# A nanobody against a DUF4431 domain

The surface this nanobody covers is made mostly of loops, with exposed phenylalanines, a proline and a histidine-rich stretch next to a few strand residues. It belongs to a DUF4431 domain-containing protein from Betaproteobacteria. All structures and effects described here come from computation, with no experiment behind them.

Target: MGIRIRVLSMSLASLFYLSANATNCLKYEPDVVALTGLLHRATFPGKPNFESVASGDEPETGFYLTLKQRICTQQDSGPDRQGHDSVNEVQLVLTPDQYDSLRPQIGKQVALRGQLFSSFTGHHHTDVLLRVTQ

Starting nanobody: QVQLQESGGGLVQAGGSLRLSCAASGYTSSIYGTGWYRQAPGKEREFVAAINSDGRTWYADSVKGRFTISRDNAKNTVYLQMNSLKPEDTAVYYCAATTRSGDKFDYWGQGTQVTVSS

Predicted structure:
């Protein structure tokens, strides 16, 4: 019984668990993925320090997708390709036309397609971002 | 508009060191990340190292412990200190930068050749 067959000892189970789950993770660009979740606005601190709006940093408001199901991403080489084991929210990278098209969908479940990359600048407010293509 | 110019490449014996420089000019206040990539003949371009405006750094596994990326903001220059060089480090090294509007490295230099002889 048990995962576990996973299972065989506490330290092996830990290693086994990590190995078993890593192979199902999504790839970063150029792969196109489809994500489903709740579309919402969020505001985070922007320049100059990316630390606190209350302390004088510019607010940066954008669109975000709270995922219906958590995802993981595969580690690859590059600052924008760092693997993440458990992602429940992605910042959306949108063109002005896409922003206008999605604005009426705020507060609704949507399905979006695009390419993933990982956070590497202060403007990136989630661990993984989706550059929307559809 | 950002222009990037690499310098410091050359021929060096295995075990030696080189320091590459990437000087940025133009609208440099828009740069939020700078990285180094390399391409050897017949191979795909690969990531080497990057530094963002917060000073956070990233390294490819093949160079960790041997290469160090750093930045001099007064000179708008990013450096790659390459120590313990190996023949497999031989490549054209490219500097790249990302801006506020970019989610990728948008600007690239012309490249500088590094050749490591055994």
């Amino acid at each position: 019984m048990g995962i576990r067959i996973r299972v065989l000892s506490m330290s092996l189970a830990s290693l086994f668990y990590l190995s078993a789950n890593a192979t199902n993770c999504l790839k970063y660009e150029p792969d196109v993925v489809a994500l489903t979740g709740l579309l919402h606005r969020a505001t985070f601190p922007g320049k100059p320090n990316f630390e606190s709006v209350a302390s004088g940093d510019e607010p940066e408001t954008g669109f975000y997708l709270t995922l219906k199901q958590r995802i993981c991403t595969q580690q690859d080489s590059g600052p924008d390709r760092q693997g993440h084991d458990s992602v429940n929210e992605v910042q959306l990278v949108l063109t002005p036309d896409q922003y206008d098209s999605l604005r009426p969908q705020i507060g609704k479940q949507v399905a979006l397609r695009g390419q993933l990359f990982s956070s590497f600048t202060g403007h990136h407010h989630t661990d993984v971002l989706l550059r929307v293509t559809q | 508009q950002v222009q990037l110019q690499e310098s410091g490449g050359g021929l060096v014996q295995a075990g030696g060191s080189l320091r590459l420089s990437c000087a940025a000019s133009g609208y440099t206040s828009s740069i939020y990340g700078t990285g180094w990539y390399r391409q050897a003949p017949g191979k795909e371009r690969e990531f080497v190292a990057a530094i963002n405006s917060d000073g956070r750094t990233w390294y490819a596994d093949s160079v960790k412990g041997r290469f160090t990326i750093s930045r001099d903001n007064a000179k708008n220059t990013v450096y790659l200190q390459m120590n313990s060089l190996k023949p497999e480090d031989t490549a054209v090294y490219y500097c790249a930068a990302t801006t506020r509007s970019g989610d990728k490295f948008d600007y690239w230099g012309q490249g500088t050749q590094v050749t490591v002889s055994s």

Numbering is sequential along each chain, with no antibody scheme applied. Each variant carries mutations in the nanobody and is compared with the incumbent, the best design so far.

## The aromatic contacts

With A50W/W58L/F105Y, predicted binding is far weaker than for the starting design. All three original side chains pack on target Pro79, and binder Trp58 and Phe105 also touch target Phe120. The variant has no reliable pose. Reshaping this shared patch probably spoils the fit, though no single mutation can be blamed.

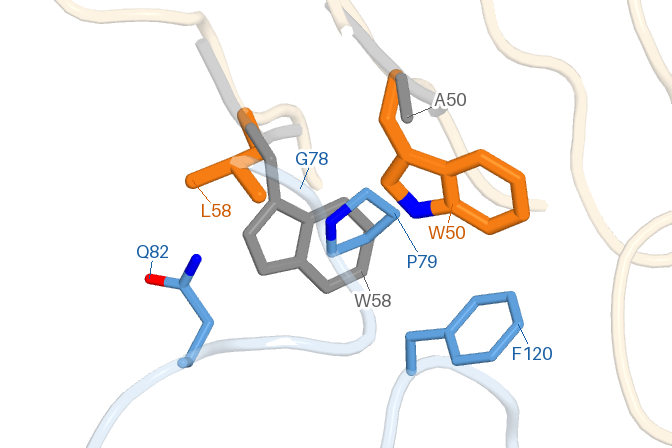
W58L and A50W near target Pro79, Gln82 and Phe120, with old side chains gray, new ones orange and target residues blue. Here and below, any dashes link polar atoms that lie close in one sampled model; only those that persist from model to model count as bonds in the text.

Y32K/R100Y/K104L is also far inferior by the score. In the incumbent, Tyr32 rests against target Phe50, Thr121 and His123, Lys104 forms a salt bridge with target Glu29, and Arg100 has no steady partner. Giving up a ring and a charge pair together may be too much, and the model cannot place the variant with confidence.

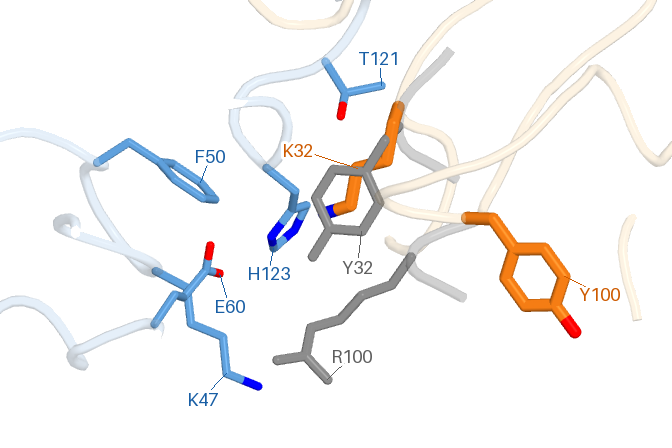
Y32K and R100Y with target Lys47, Phe50, Thr121 and His123.

Y32W raises predicted affinity. The tryptophan keeps the packing on target Thr121, leaves Phe50 and His123, and hydrogen bonds to the backbone of target Phe120. The pose shifts, so that the backbones of binder Arg100 and Gly102 bond to target Thr121, and binder Asp103 to target His124. This new CDR3 network seems to outweigh the loss of the Lys104 salt bridge and of the contacts from binder Asn52 and Trp58 to target Phe120. Y32W becomes the incumbent.

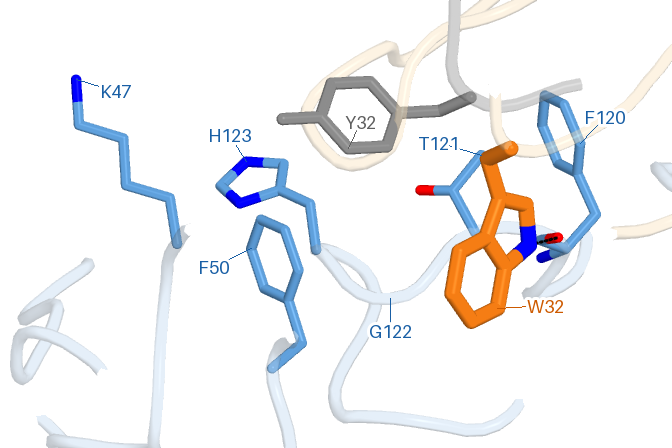
Y32W beside target Phe50 and the Phe120 to His123 stretch.

F105A makes predicted binding much weaker. Binder Phe105 packs on both Pro79 and Phe120 of the target, and with only a methyl group in its place no dependable pose emerges. The ring likely fills a hydrophobic space between the two loops.

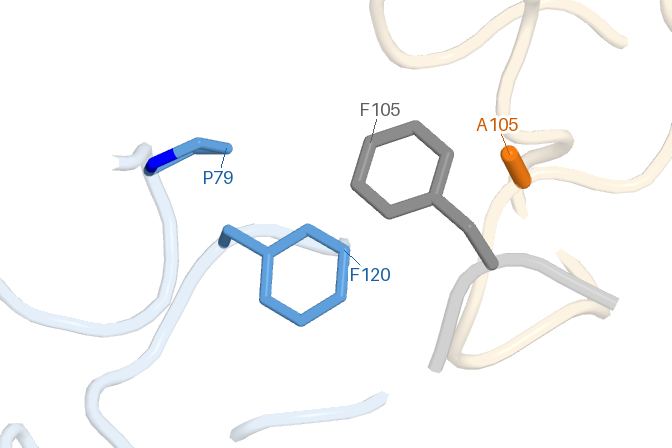
F105A with target Pro79 and Phe120.

## CDR3 and the histidine-rich loop

Predicted affinity falls sharply with W58Y/R100H/G102R. The incumbent's Trp58 lies on target Pro79, while its Arg100 and Gly102 use their backbones to bond to target Thr121, His123 and His124. The variant cannot be docked convincingly. Backbone bonds depend on loop shape, which replacing a glycine could disturb, but the three effects cannot be separated.

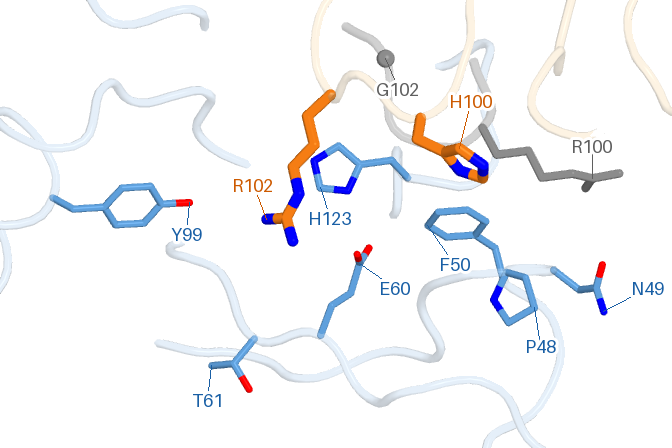
G102R and R100H, laid onto the earlier pose, near target Pro48, Asn49, Phe50 and His123.

For T98G/R100T/S101D, predicted binding is again far weaker. Binder Thr98 packs on target Phe120, Arg100 makes its backbone bonds, and Ser101 brushes target Phe50 and His123. The variant's placement is uncertain. An added glycine and a branched threonine may change how CDR3 folds, and the aspartate brings a charge close to an aromatic ring.

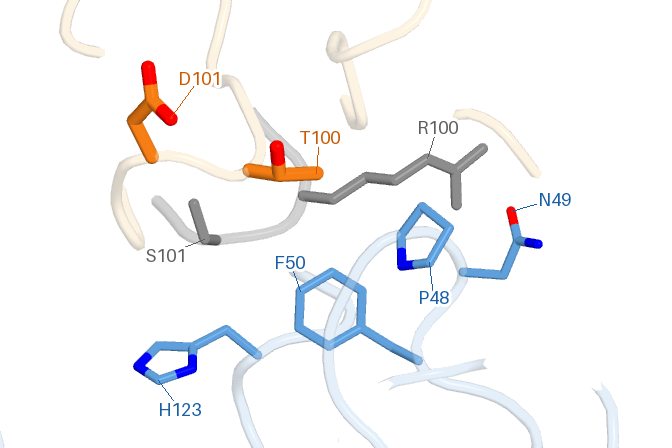
R100T and S101D, laid onto the earlier pose, with target Pro48, Asn49, Phe50 and His123.

G102K on its own is far inferior by the score. The glycine's backbone bonds to target Thr121 and His124 disappear, and the lysine finds no lasting partner. The pose moves and binder Arg100 also lets go of target Thr121. New contacts from binder Trp32 to target His123 and from binder Asn52 to target Phe120 do not compensate. This turn probably needs glycine's small size or conformational freedom.

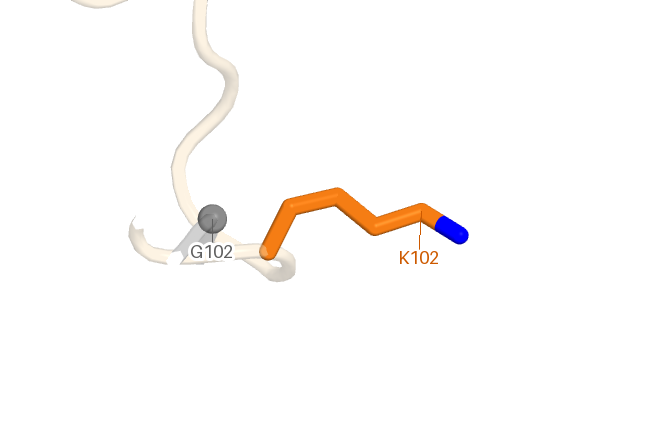
G102K, with the old binder laid onto the new pose and no target residue close enough to draw.

W32N/T99D/D103T lowers predicted affinity. Binder Asn32 still touches target Thr121, but bonds to His123 in place of the Phe120 backbone, and Asp99 loses the threonine's faint contact. Binder Thr103 keeps the packing on target Val93 and Phe117 without the aspartate's bonds to His124 and Arg131. As the pose shifts, binder Asn52 and Trp58 return to target Phe120, but the Arg100 and Gly102 backbones release target Thr121, and Gly102 leaves target His124. The thinner CDR3 network is a plausible cause.

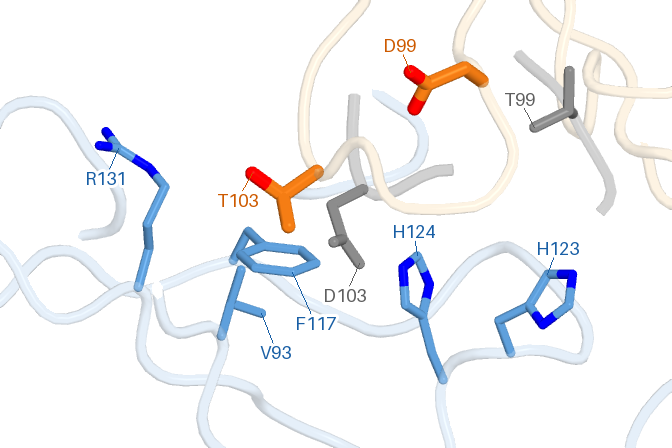
D103T and T99D with target Val93, Phe117, His123, His124 and Arg131.

W32Y/K104T/D106E leaves predicted binding about unchanged. Binder Tyr32 packs on target Thr121 without the tryptophan's hydrogen bond. Thr104, like the lysine, only grazes target Phe120 and Arg131, and neither acid at binder position 106 engages the target. Binder Asp103 loses its contact with target Phe117 and its backbone bond to Arg131, at no evident net cost. The Y32W design stays the incumbent.

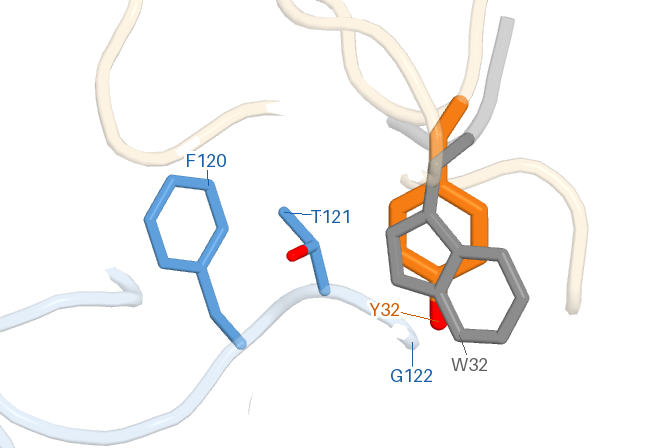
W32Y with target Phe120, Thr121 and Gly122.

## The flanks of CDR3 and the CDR2 face

With K104R, predicted binding is stronger. Where the lysine hardly reaches the target, the arginine forms a salt bridge with target Glu29 and packs on target Arg131. That brings two positive charges together, but flat guanidinium groups can stack, and the nearby acid may ease the repulsion. K104R joins Y32W in the incumbent.

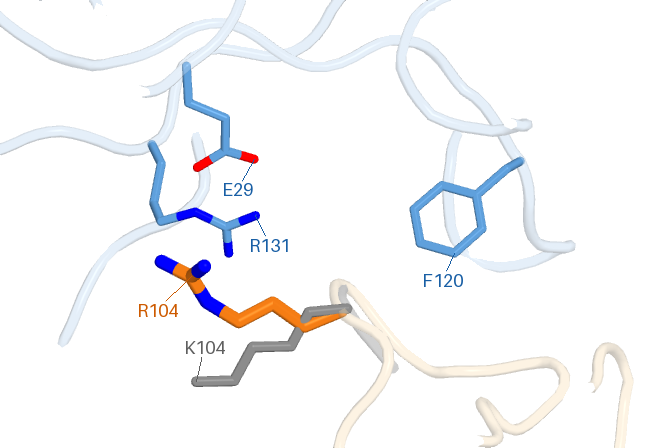
K104R with target Glu29, Phe120 and Arg131.

S101A is inferior by the score. The serine lightly touches target Phe50, Thr121 and His123, whereas the alanine packs on Phe50. Its neighbours rearrange: binder Gly102 loses its bond to target His124, and the Asp103 backbone switches from target Arg131 to His124. Binder Arg104 leaves target Arg131 and picks up Asp80 and Phe117. The local gain apparently fails to cover these changes.

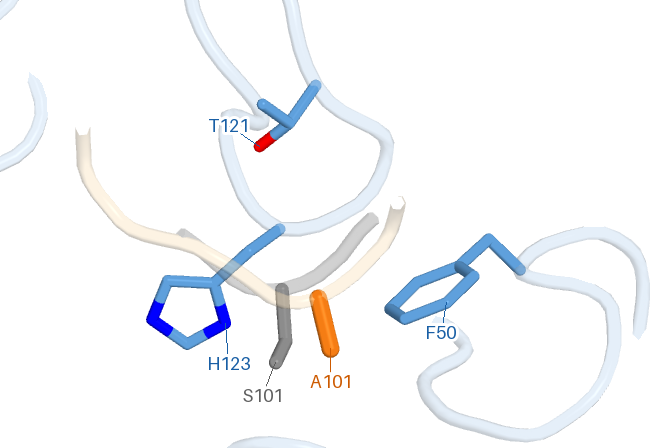
S101A beside target Phe50, Thr121 and His123.

Predicted affinity drops steeply for W32Y/R56F/D103S. Binder Tyr32 returns to target Phe50, Thr121 and His123, and Phe56 loses the arginine's slight contact with target Gln82. Ser103 only brushes target His124, giving up the aspartate's packing on target Val93 and Phe117 and its bonds to His124 and Arg131. The pose shifts and restores some starting CDR2 contacts, while binder Gly102 releases target Thr121 and binder Arg104 no longer packs on target Arg131. CDR2 contacts again seem a poor exchange for those of CDR3.

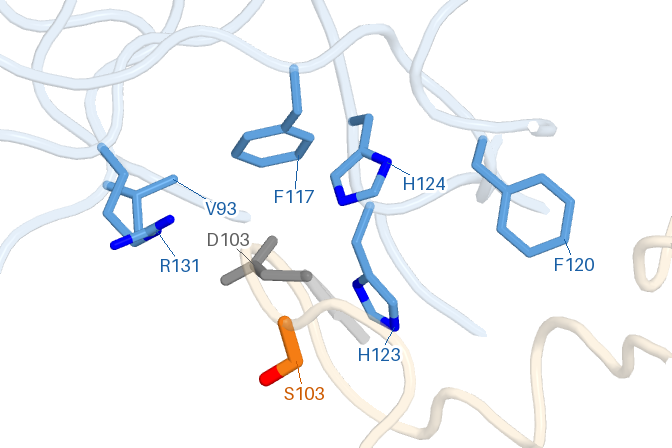
D103S among target Val93, Phe117, Phe120, His124 and Arg131.

W58Q gives much weaker predicted binding. Binder Trp58 packs only on target Pro79 in the incumbent, yet the glutamine variant has no trustworthy pose. Proline stacks well on aromatic faces, and a flexible polar side chain is probably a poor substitute.

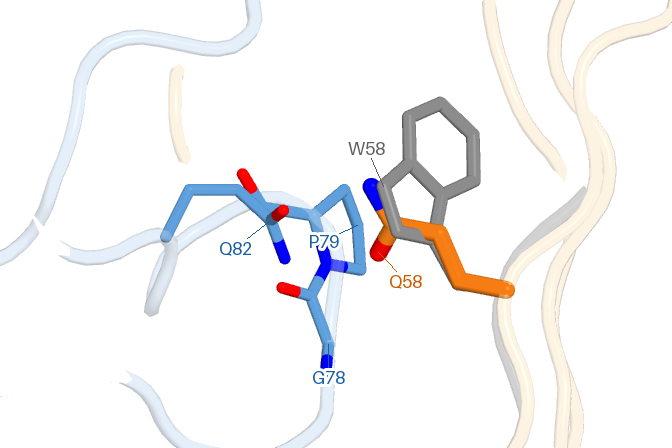
W58Q, laid onto the earlier pose, with target Gly78, Pro79 and Gln82.

Under F105W, predicted affinity falls. The tryptophan packs on target Pro79 and Phe120 just as the phenylalanine does, but binder Asp103 loses target Val93, and both it and Arg104 lose contacts with target Arg131. New CDR3 contacts with target Phe50, His124 and Asp80 do not make up the difference. The larger ring may be nudging the loop out of place.

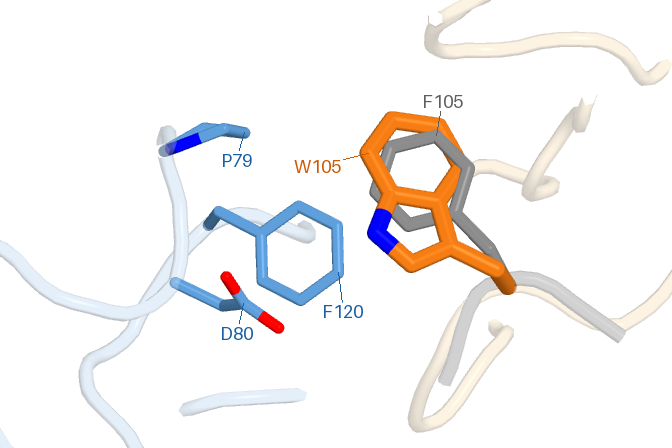
F105W with target Pro79, Asp80 and Phe120.

## Around target Phe120 and Arg131

W32Y/G33M/S101A is superior by the score. Binder Tyr32 keeps target Thr121 but gives up the tryptophan's packing on Phe120, and Ala101 firms up the serine's light touch on target Phe50. Met33, replacing a glycine with no steady contact, reaches both Pro79 and Phe120 of the target. Binder Phe105 comes off target Pro79, and the salt bridge from binder Arg104 to target Glu29 is lost. The methionine's hydrophobic packing is an attractive explanation, since S101A alone is unfavorable, but G33M is never tested separately. All three mutations enter the incumbent.

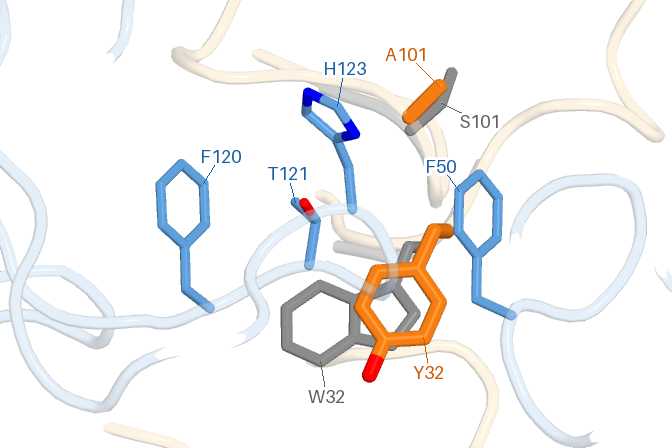
W32Y and S101A with target Phe50, Phe120, Thr121 and His123.

R104L makes predicted binding far weaker. The arginine packs on target Arg131, while leucine makes only glancing contact with Arg131 and Phe120, and the backbone bond from binder Asp103 to target Arg131 also goes. With the salt bridge already absent, this suggests that arginine's reach and flat end group matter in themselves.

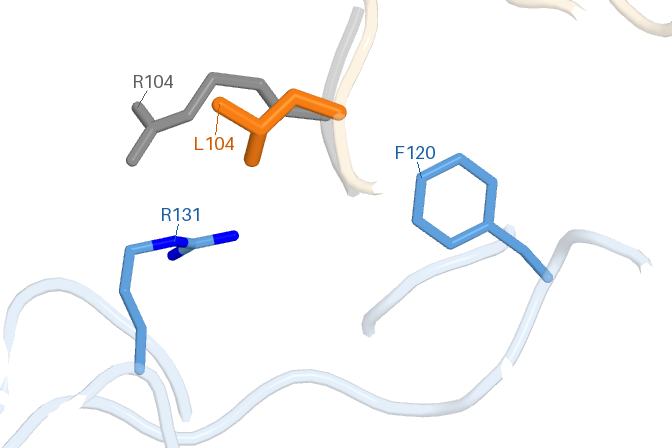
R104L with target Phe120 and Arg131.

A50Y/T98F/D103V is far inferior by the score. In the incumbent, Ala50 sits against target Pro79, Thr98 grazes target Phe120 and Thr121, and Asp103 packs on target Val93 and bonds to His124 and Arg131. No credible pose is found for the variant. Two new rings could crowd the interface, and valine has no polar side chain to offer the histidine.

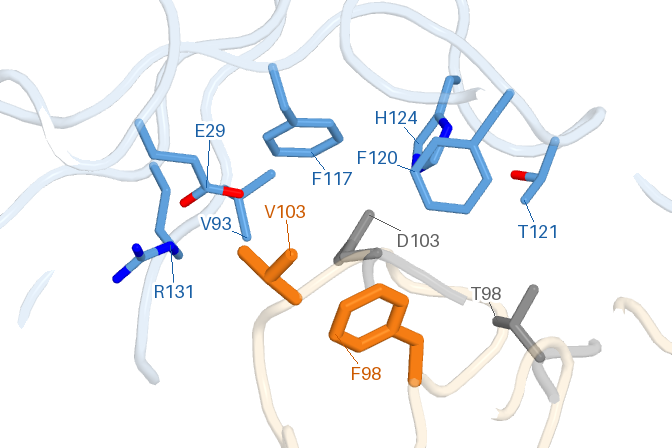
D103V and T98F near target Val93, Phe120, Thr121, His124 and Arg131.

## What the target wants from a binder

The best design overall carries G33M/S101A/K104R, with position 32 back at tyrosine. Its predicted binding is far stronger than that of the starting design, and its interface is modelled with confidence.

Final nanobody: QVQLQESGGGLVQAGGSLRLSCAASGYTSSIYMTGWYRQAPGKEREFVAAINSDGRTWYADSVKGRFTISRDNAKNTVYLQMNSLKPEDTAVYYCAATTRAGDRFDYWGQGTQVTVSS

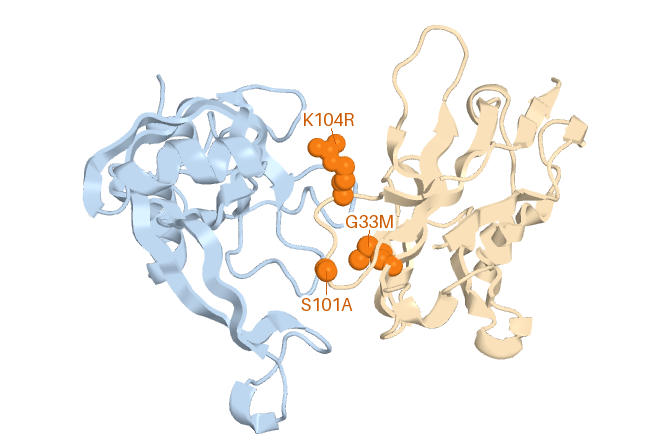
The whole final complex, target pale blue and binder pale orange, with side chains that differ from the start as orange spheres.

The predictions favor hydrophobic cover for target Pro79, supplied by binder Met33, Phe47, Ala50 and Trp58, with the methionine also reaching target Phe120. Position 58 prefers its tryptophan, and both variants that enlarge Ala50 fare badly, though each has other mutations. Binder Phe105 is favored over alanine and tryptophan where they are tested, even though it is not a steady contact in the final model. At binder position 32, either tyrosine or tryptophan can pack on target Thr121, depending on context.

The predictions also favor a CDR3 whose backbone bonds to the target's Thr121 to His124 loop through Arg100 and Gly102. Binder Arg100 and Ala101 cover target Phe50, although the alanine is accepted only alongside the CDR1 mutations. Binder Asp103 links target Val93, His124 and Arg131, and position 104 does best with an arginine lying against target Arg131. The changes to avoid are a long side chain at binder position 102, a polar replacement for Trp58, leucine at 104, and combinations that trade the CDR3 hydrogen bonds for more CDR2 contact.